# A helical minibinder against a Eubacteriales plasmid mobilization protein

The surface covered by this binder lies mainly along two helices in the C-terminal half of a plasmid mobilization protein from Eubacteriales. Aliphatic side chains and a tryptophan form a long hydrophobic strip, bordered by polar and charged residues. The 85-residue minibinder lays two helices of its own along it.

Target sequence: MAKRNKAKVIRFTDEEWEHLNQEAMKAGVSKERFVRDAVAGIELTSKPPEELAALIKELNAIGNNINQIARIANSKHEITQQELTVVECLVKQIWEKVLEL

Starting binder: PSPEELAARKANVKEIKDRVAKDRAEKAPPALAKVERKIAINKKDGSKEAKKSIAALNEIKSILIVNDPQLLNLVEIYEKPQLTN

Co-folded model of the target and the binder:
């Protein structure tokens, strides 16, 4: 567990303070948590475009696999339990990878 | 296969489709919101690297939009042949 041993007093205008309160409330976190996440998000949102490109390749590969299953199922006018289970796994992977972004 | 076996297979297929739809309904909104938040942060940045990240994030959003609803509709249409067959 990292220790939080750095402190600084930051002063806000009434408008800045109210905005922070509203944003923290919308996010469902404390003001301190919101500020820490915003600061971390500025650094973390600088992920190199190359890492985003790799994610794009992974998502396209998963989508292509899903489309292949859909085309086969449409061609034979049926979808098996096994094929649907594979689709279920692939769809979950898409959302899990994006949620890890 | 007997009528009972066919009904069981249909019920199992429906159960899997329902799980996929439920999982998507739970996960897609926060995932898309996360992509939009990262786009907004990079727009405030304005740097050359941030502009490249925005382009990549917009592409990710496009992939999610295309694959999510159209694919589920294709599987569901196949389950309900009276709409097309």
């Amino acid at each position: 567990m990292a220790k939080r041993n750095k402190a600084k007093v930051i002063r806000f205008t009434d408008e800045e303070w109210e905005h922070l309160n509203q944003e923290a409330m919308k996010a469902g976190v404390s003001k301190e948590r919101f500020v820490r996440d915003a600061v971390a998000g500025i650094e973390l949102t600088s992920k190199p475009p190359e890492e985003l490109a790799a994610l794009i390749k992974e998502l396209n590969a998963i989508g292509n696999n899903i489309n292949q299953i859909a085309r086969i199922a449409n061609s034979k006018h049926e979808i098996t339990q096994q094929e649907l289970t594979v689709v279920e796994c692939l769809v979950k992977q898409i959302w899990e990878k994006v949620l890890e972004l | 296969p007997s009528p009972e076996e066919l009904a069981a297979r249909k019920a199992n297929v429906k159960e899997i489709k329902d799980r996929v739809a439920k999982d998507r309904a739970e996960k897609a909104p926060p995932a898309l919101a996360k992509v939009e938040r990262k786009i907004a942060i990079n727009k405030k940045d304005g740097s050359k690297e941030a502009k490249k990240s925005i382009a990549a994030l917009n592409e990710i959003k496009s992939i999610l939009i295309v694959n999510d609803p159209q694919l589920l509709n294709l599987v569901e249409i196949y389950e309900k042949p009276q709409l097309t067959n």

All structures and effects on binding described here are computed predictions, with none measured. Each design is made from, and compared with, the best one so far, called the incumbent. Changes always refer to the binder.

## E49R/L71P

With E49R/L71P, predicted binding is essentially unchanged, and the starting design remains the incumbent. In the binder's second helix, Arg49 keeps the contact with target Pro49 and adds a salt bridge to target Glu50. Further along, Pro71 rests against target Val87 and Val91, where leucine only grazed Val91. The helical strain typical of proline may offset these gains.

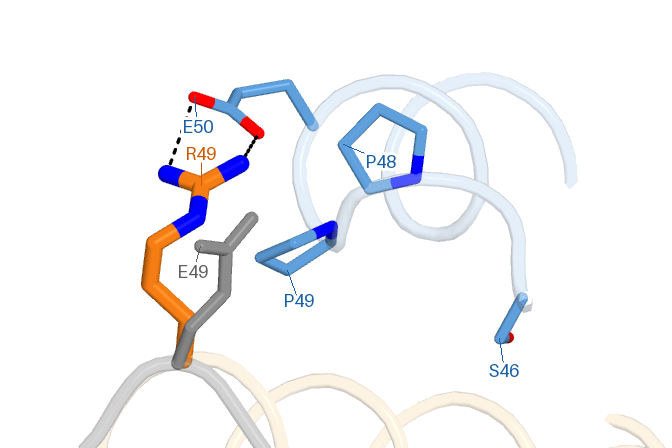
E49R beside target Pro49 and Glu50, with the old side chain in gray, the new one in orange and target residues in blue. Dashes in these pictures mark polar contacts in a single prediction; the discussion ignores those that don't recur across predictions.

## S53I/L57I

The S53I/L57I design comes out far behind in the prediction and is dropped. In the incumbent's second helix, Ser53 lightly brushes target Lys47, Pro49 and Leu52, while Leu57 sits against that same leucine. The variant cannot be placed reliably, so its contacts are unknown. Two β-branched side chains may crowd this spot or weaken the helix.

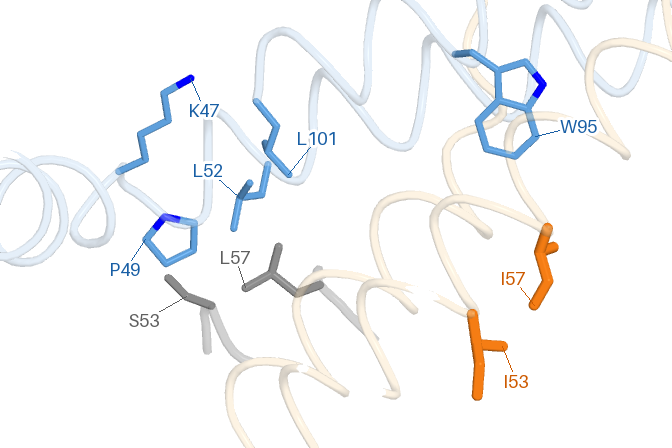
S53I/L57I laid onto the earlier design's pose, near target Lys47, Pro49 and Leu52.

## L57E/L71I

L57E/L71I is predicted to diminish binding and is not kept. Binder Glu57 gives up leucine's contact with target Leu52 and scarcely reaches target Ser46, while Ile71 settles against target Val91. Binder Pro30 and Glu49 also lose target Leu99 and Pro49, respectively. Trading a hydrophobic contact for a charge is a plausible cause, although neither change is tested alone.

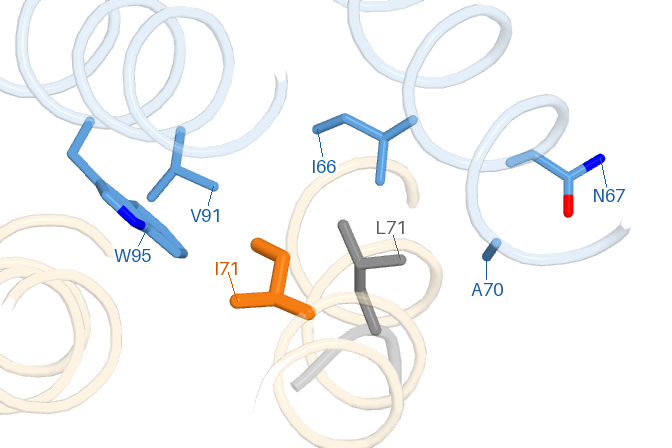
L71I with target Ile66, Ala70, Val91 and Trp95.

## V13F/K38V

V13F/K38V finishes level in the prediction, so the incumbent stays. Both first-helix positions lose packing: Phe13 lacks valine's contact with target Leu84, and Val38 leaves target Leu101 for a glancing touch on Thr45. Elsewhere, binder Ser53 gains a hydrogen bond to the backbone of target Lys47 and binder Ile63 reaches target Ile56, which may compensate.

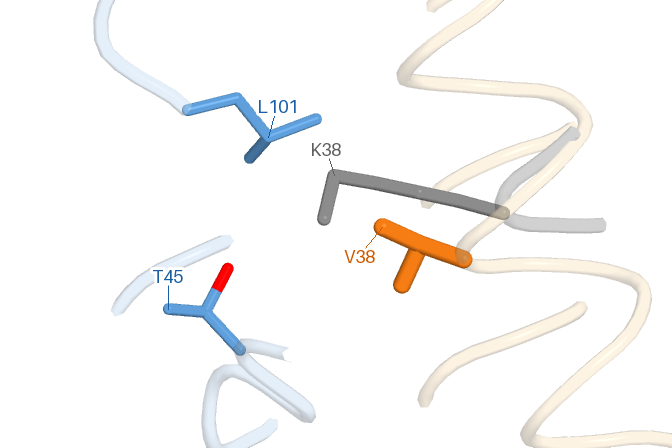
K38V near target Thr45 and Leu101.

## K44L

The K44L design is expected to be a much stronger binder and becomes the incumbent. Neither lysine nor leucine at this first-helix position makes a lasting contact with the target, so the contacts do not explain the gain. An indirect effect on the binder's fold or placement is possible.

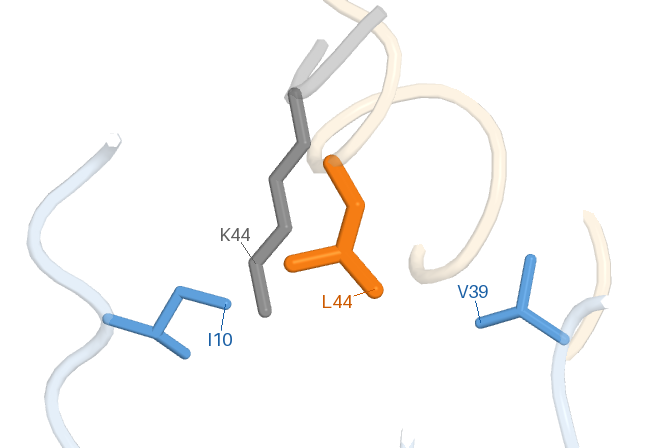
K44L shown with target Ile10 and Val39.

## V20K

V20K makes no appreciable difference to predicted binding and is not carried forward. In the binder's first helix, Val20 lies against target Glu88, whereas lysine only skims target Val91 and forms no salt bridge with the glutamate. Among the small rearrangements elsewhere, binder Arg24 loses target Trp95 and binder Ile77 gains target Ala73.

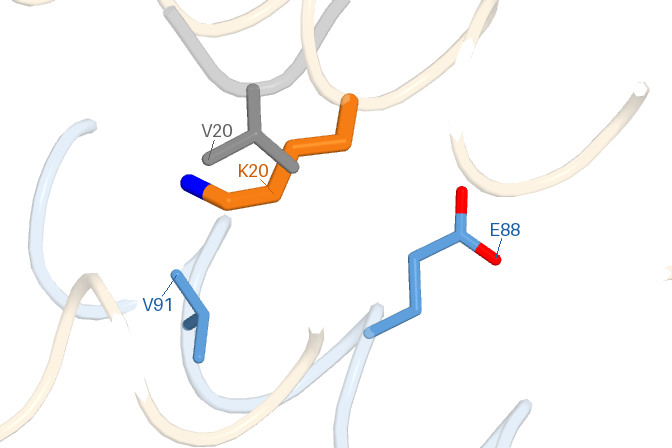
V20K beside target Glu88 and Val91.

## R37M/E59P

Predicted binding is far weaker with R37M/E59P, and the pair is discarded. In the incumbent, Arg37 of the first helix has no stable target partner, and Glu59 of the second leans on target Ile56. No dependable arrangement emerges for the variant. Proline may distort a stretch of helix facing the hydrophobic strip, but the methionine's share cannot be separated out.

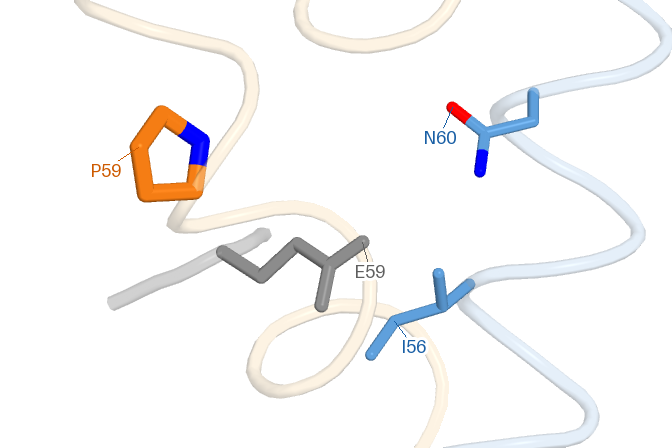
E59P overlaid on the earlier design's pose, next to target Ile56 and Asn60.

## L74N/P81D

The modelled interface deteriorates sharply with L74N/P81D, leaving the incumbent in place. Leu74, in the binder's second helix, nestles among target Ala70, Ile79 and Val87; asparagine exchanges that packing for a hydrogen bond to target Asn67. In the following loop, Asp81 loses proline's faint contact with target His77 and Glu78. The binder shifts, and its Ile60 parts from target Val98. Removing leucine from a nonpolar cluster probably costs more than the hydrogen bond returns, though the loop change may contribute.

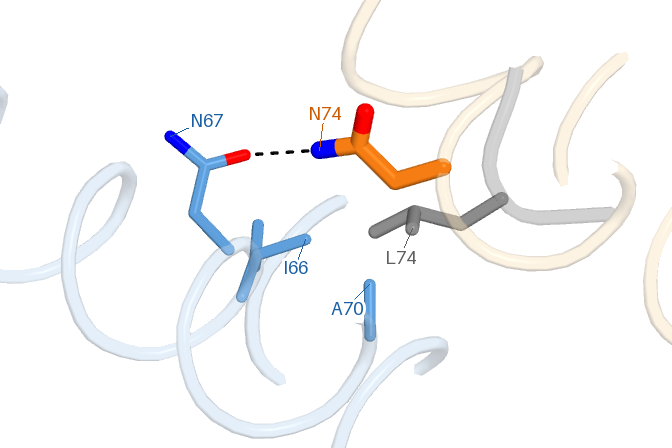
L74N near target Ile66, Asn67 and Ala70, with the old binder laid onto the new pose.

## I77E

I77E falls far behind in the prediction and is rejected. Late in the binder's second helix, Ile77 touches target Asn74, His77, Glu78 and Ile79, of which glutamate retains only Asn74. The salt bridge from binder Arg9 to target Glu78 also disappears, as does the contact of binder Ile60 with target Val98. A carboxylate seems poorly suited to a site that offers nonpolar packing and already holds a negative charge.

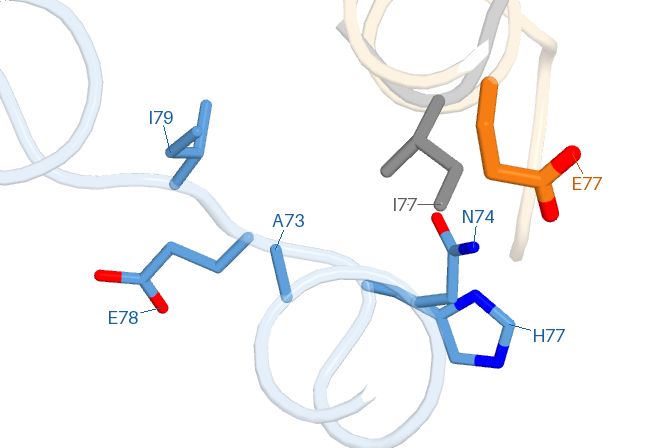
I77E among target Asn74, His77, Glu78 and Ile79.

## V35M/I63W

V35M/I63W is expected to give a weaker binder and is set aside. Locally, both changes add contact. Met35 in the first helix presses on target Val98 and Leu101, which valine hardly reached. Trp63 in the second keeps isoleucine's partner, target Leu59, and adds target Ile94 and a hydrogen bond to target Asn60. However, the binder moves: its Ile60 loses target Leu59 and Val98, and its Arg19 approaches the similarly charged target Lys92. The added bulk may pry existing packing apart.

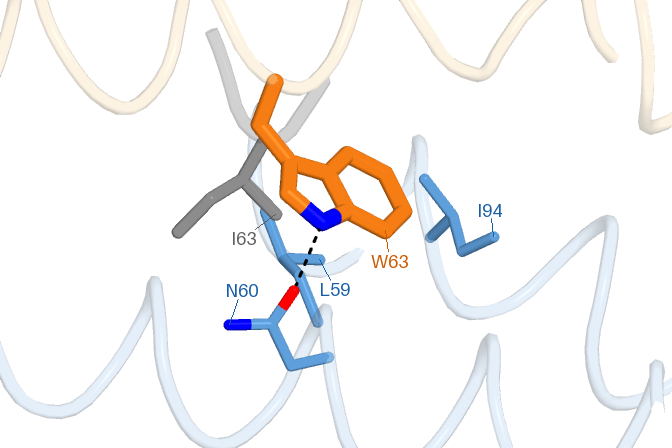
I63W with target Leu59, Asn60 and Ile94, the old binder superimposed on the new pose.

## K27Q/L44K

K27Q/L44K leaves predicted binding about where it was, and the incumbent keeps Lys27 and Leu44. In the first helix, Lys27 stretches across target Trp95, Glu96 and Leu99, while glutamine meets only Trp95. Binder position 44 has no steady target contact either way. Since this design undoes K44L without evident cost, either Gln27 compensates or the earlier gain depends less on leucine than it seemed to.

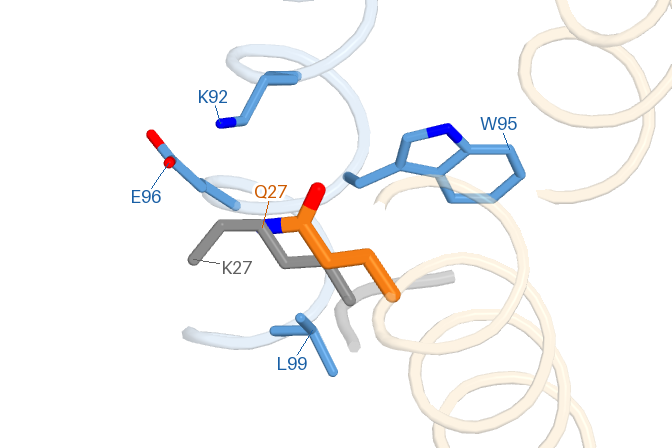
K27Q beside target Lys92, Trp95, Glu96 and Leu99.

## N67H/D68Y

The modelled interface improves with N67H/D68Y, and both changes join Leu44 in a new incumbent. Midway along the second helix, His67 keeps asparagine's contacts with target Ile66 and Ile94 and extends to target Gly63. Tyr68 lies against target Trp95, which aspartate only brushed, while binder Gln70 loses target Ile66. The rings plausibly cover this largely nonpolar surface better than the small polar side chains did, though the credit belongs to the pair.

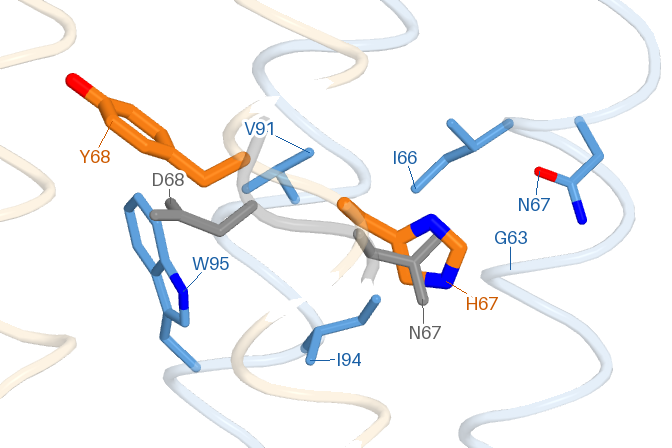
N67H/D68Y with target Gly63, Ile66, Ile94 and Trp95.

## I63S

I63S comes out even with the incumbent in the prediction and is not adopted. Serine at this second-helix position still touches target Leu59 but loses isoleucine's reach to target Ile94. A large hydrophobic side chain appears unnecessary here, perhaps because binder His67 also covers that target isoleucine.

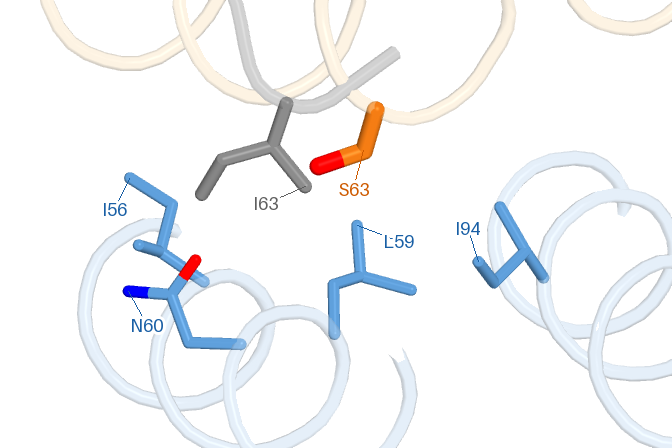
I63S near target Ile56, Leu59, Asn60 and Ile94.

## D45E

Predicted binding holds steady with D45E, so the aspartate stays. Asp45, in the binder's first helix, has only a marginal contact with target Ser46, and the longer glutamate finds no regular partner. Keeping the same charge at the rim of the interface seems to matter little.

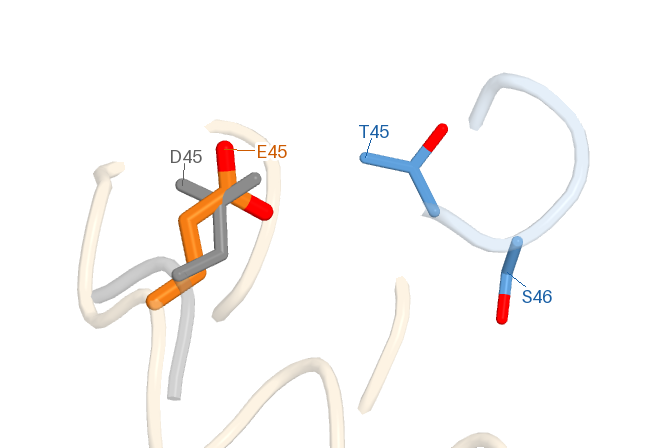
D45E beside target Thr45 and Ser46.

## I60M

I60M is predicted to diminish binding greatly and is dropped. From the second helix, Ile60 spans both target helices, touching Leu55, Ile56 and Leu59 on one and Val98 on the other. Methionine keeps the first group but swaps Val98 for target Leu101. Further away, target Lys92 loses its salt bridge with binder Asp23 and its packing with binder Lys27. Both side chains at position 60 are hydrophobic, so shape is the likely issue: compact, branched isoleucine may seat the binder in a way flexible methionine does not.

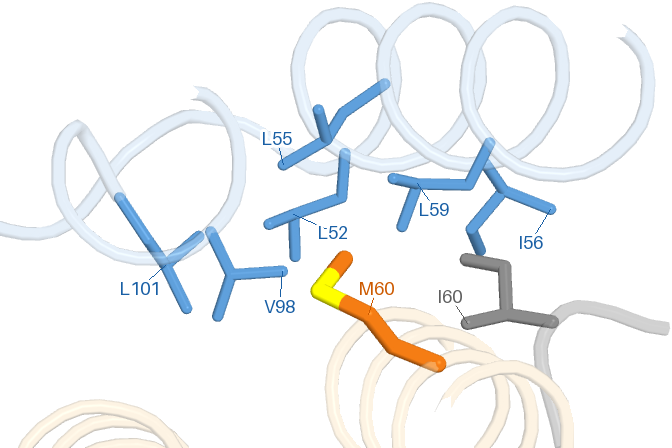
I60M among target Leu55, Ile56, Leu59, Val98 and Leu101.

## I77V

With I77V the modelled interface is about as good as before, and the incumbent is retained. Binder Val77 loses isoleucine's contact with target Asn74 but holds on to target His77, Glu78 and Ile79. Glutamate did the reverse and fared much worse, suggesting that uncharged packing against this target loop is what counts.

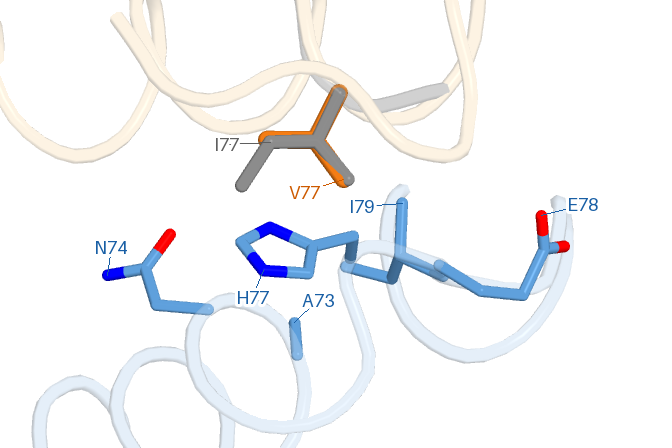
I77V with target Asn74, His77, Glu78 and Ile79.

## Q82N

Q82N is neutral in the prediction and is not taken up. In the binder's terminal loop, the shorter asparagine gives up glutamine's packing against target His77 but preserves the hydrogen bond between their backbones. That bond needs no particular side chain, which may explain the tolerance.

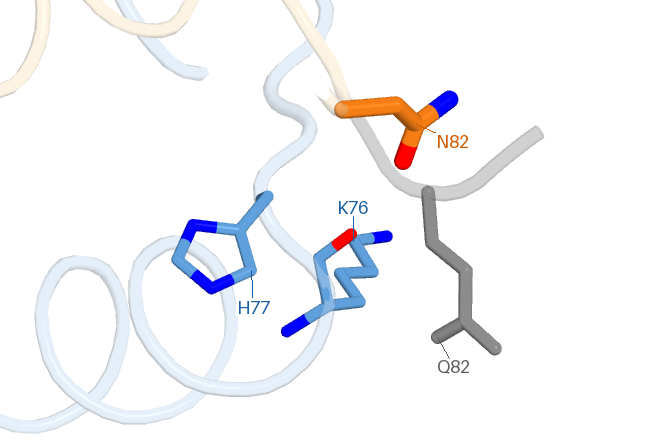
Q82N beside target Lys76 and His77.

## R9W/I63Y

The R9W/I63Y design is expected to be a far weaker binder, and the incumbent stands. In the first helix, Trp9 replaces arginine's salt bridge to target Glu78 with packing against Glu78 and Ile79. In the second, Tyr63 keeps target Leu59 and Ile94 and adds a hydrogen bond to the Leu59 backbone. The binder repositions, and its Asp23 and Lys27 both lose target Lys92. The missing charge pair, the bulky ring at position 63 or both could be responsible.

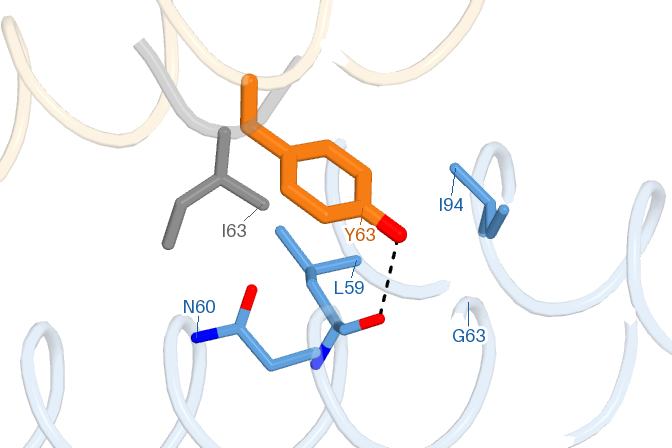
I63Y near target Leu59, Asn60, Gly63 and Ile94, with the old binder laid onto the new pose.

## K44L/N67H/D68Y and what the target asks of a binder

The best design overall carries K44L/N67H/D68Y. Its predicted binding is far stronger than that of the starting design, and its interface is modelled with confidence.

Final binder: PSPEELAARKANVKEIKDRVAKDRAEKAPPALAKVERKIAINKLDGSKEAKKSIAALNEIKSILIVHYPQLLNLVEIYEKPQLTN

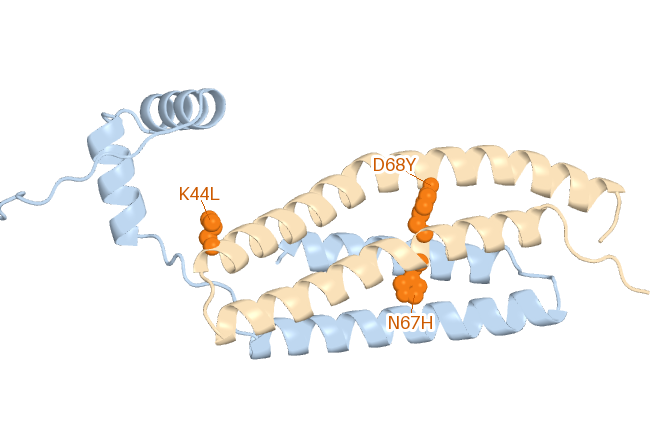
The whole final complex, with the target in pale blue, the binder in pale orange and the K44L/N67H/D68Y side chains as orange spheres.

The predictions favor a second binder helix that fits the target's hydrophobic strip closely. The clearest evidence supports isoleucine at binder position 60, between target Leu55, Ile56, Leu59 and Val98, and isoleucine or valine at 77, against the target loop from His77 to Ile79. Paired changes suggest keeping binder Leu57 and Leu74, and they favor binder His67 and Tyr68 together over target Ile66, Ile94 and Trp95. Binder Leu44 accompanies the largest gain, but its role remains unexplained.

The first helix supplies the charged border, with binder Arg9, Arg19, Asp23 and Lys27 pairing with target Glu78, Glu88, Lys92 and Glu96, respectively. None of these is tested alone, and one design tolerates glutamine at 27. Binder positions 20, 45 and 82 accept the replacements tried, and 63 can be as small as serine.

The predictions disfavor methionine at binder position 60 and glutamate at 77. With less certainty, they also argue against polar replacements at 57 and 74, isoleucines at 53 and 57 together, proline at 59 and large aromatics at 63. Extra local contacts appear to be worth little when they displace the packing the binder already has.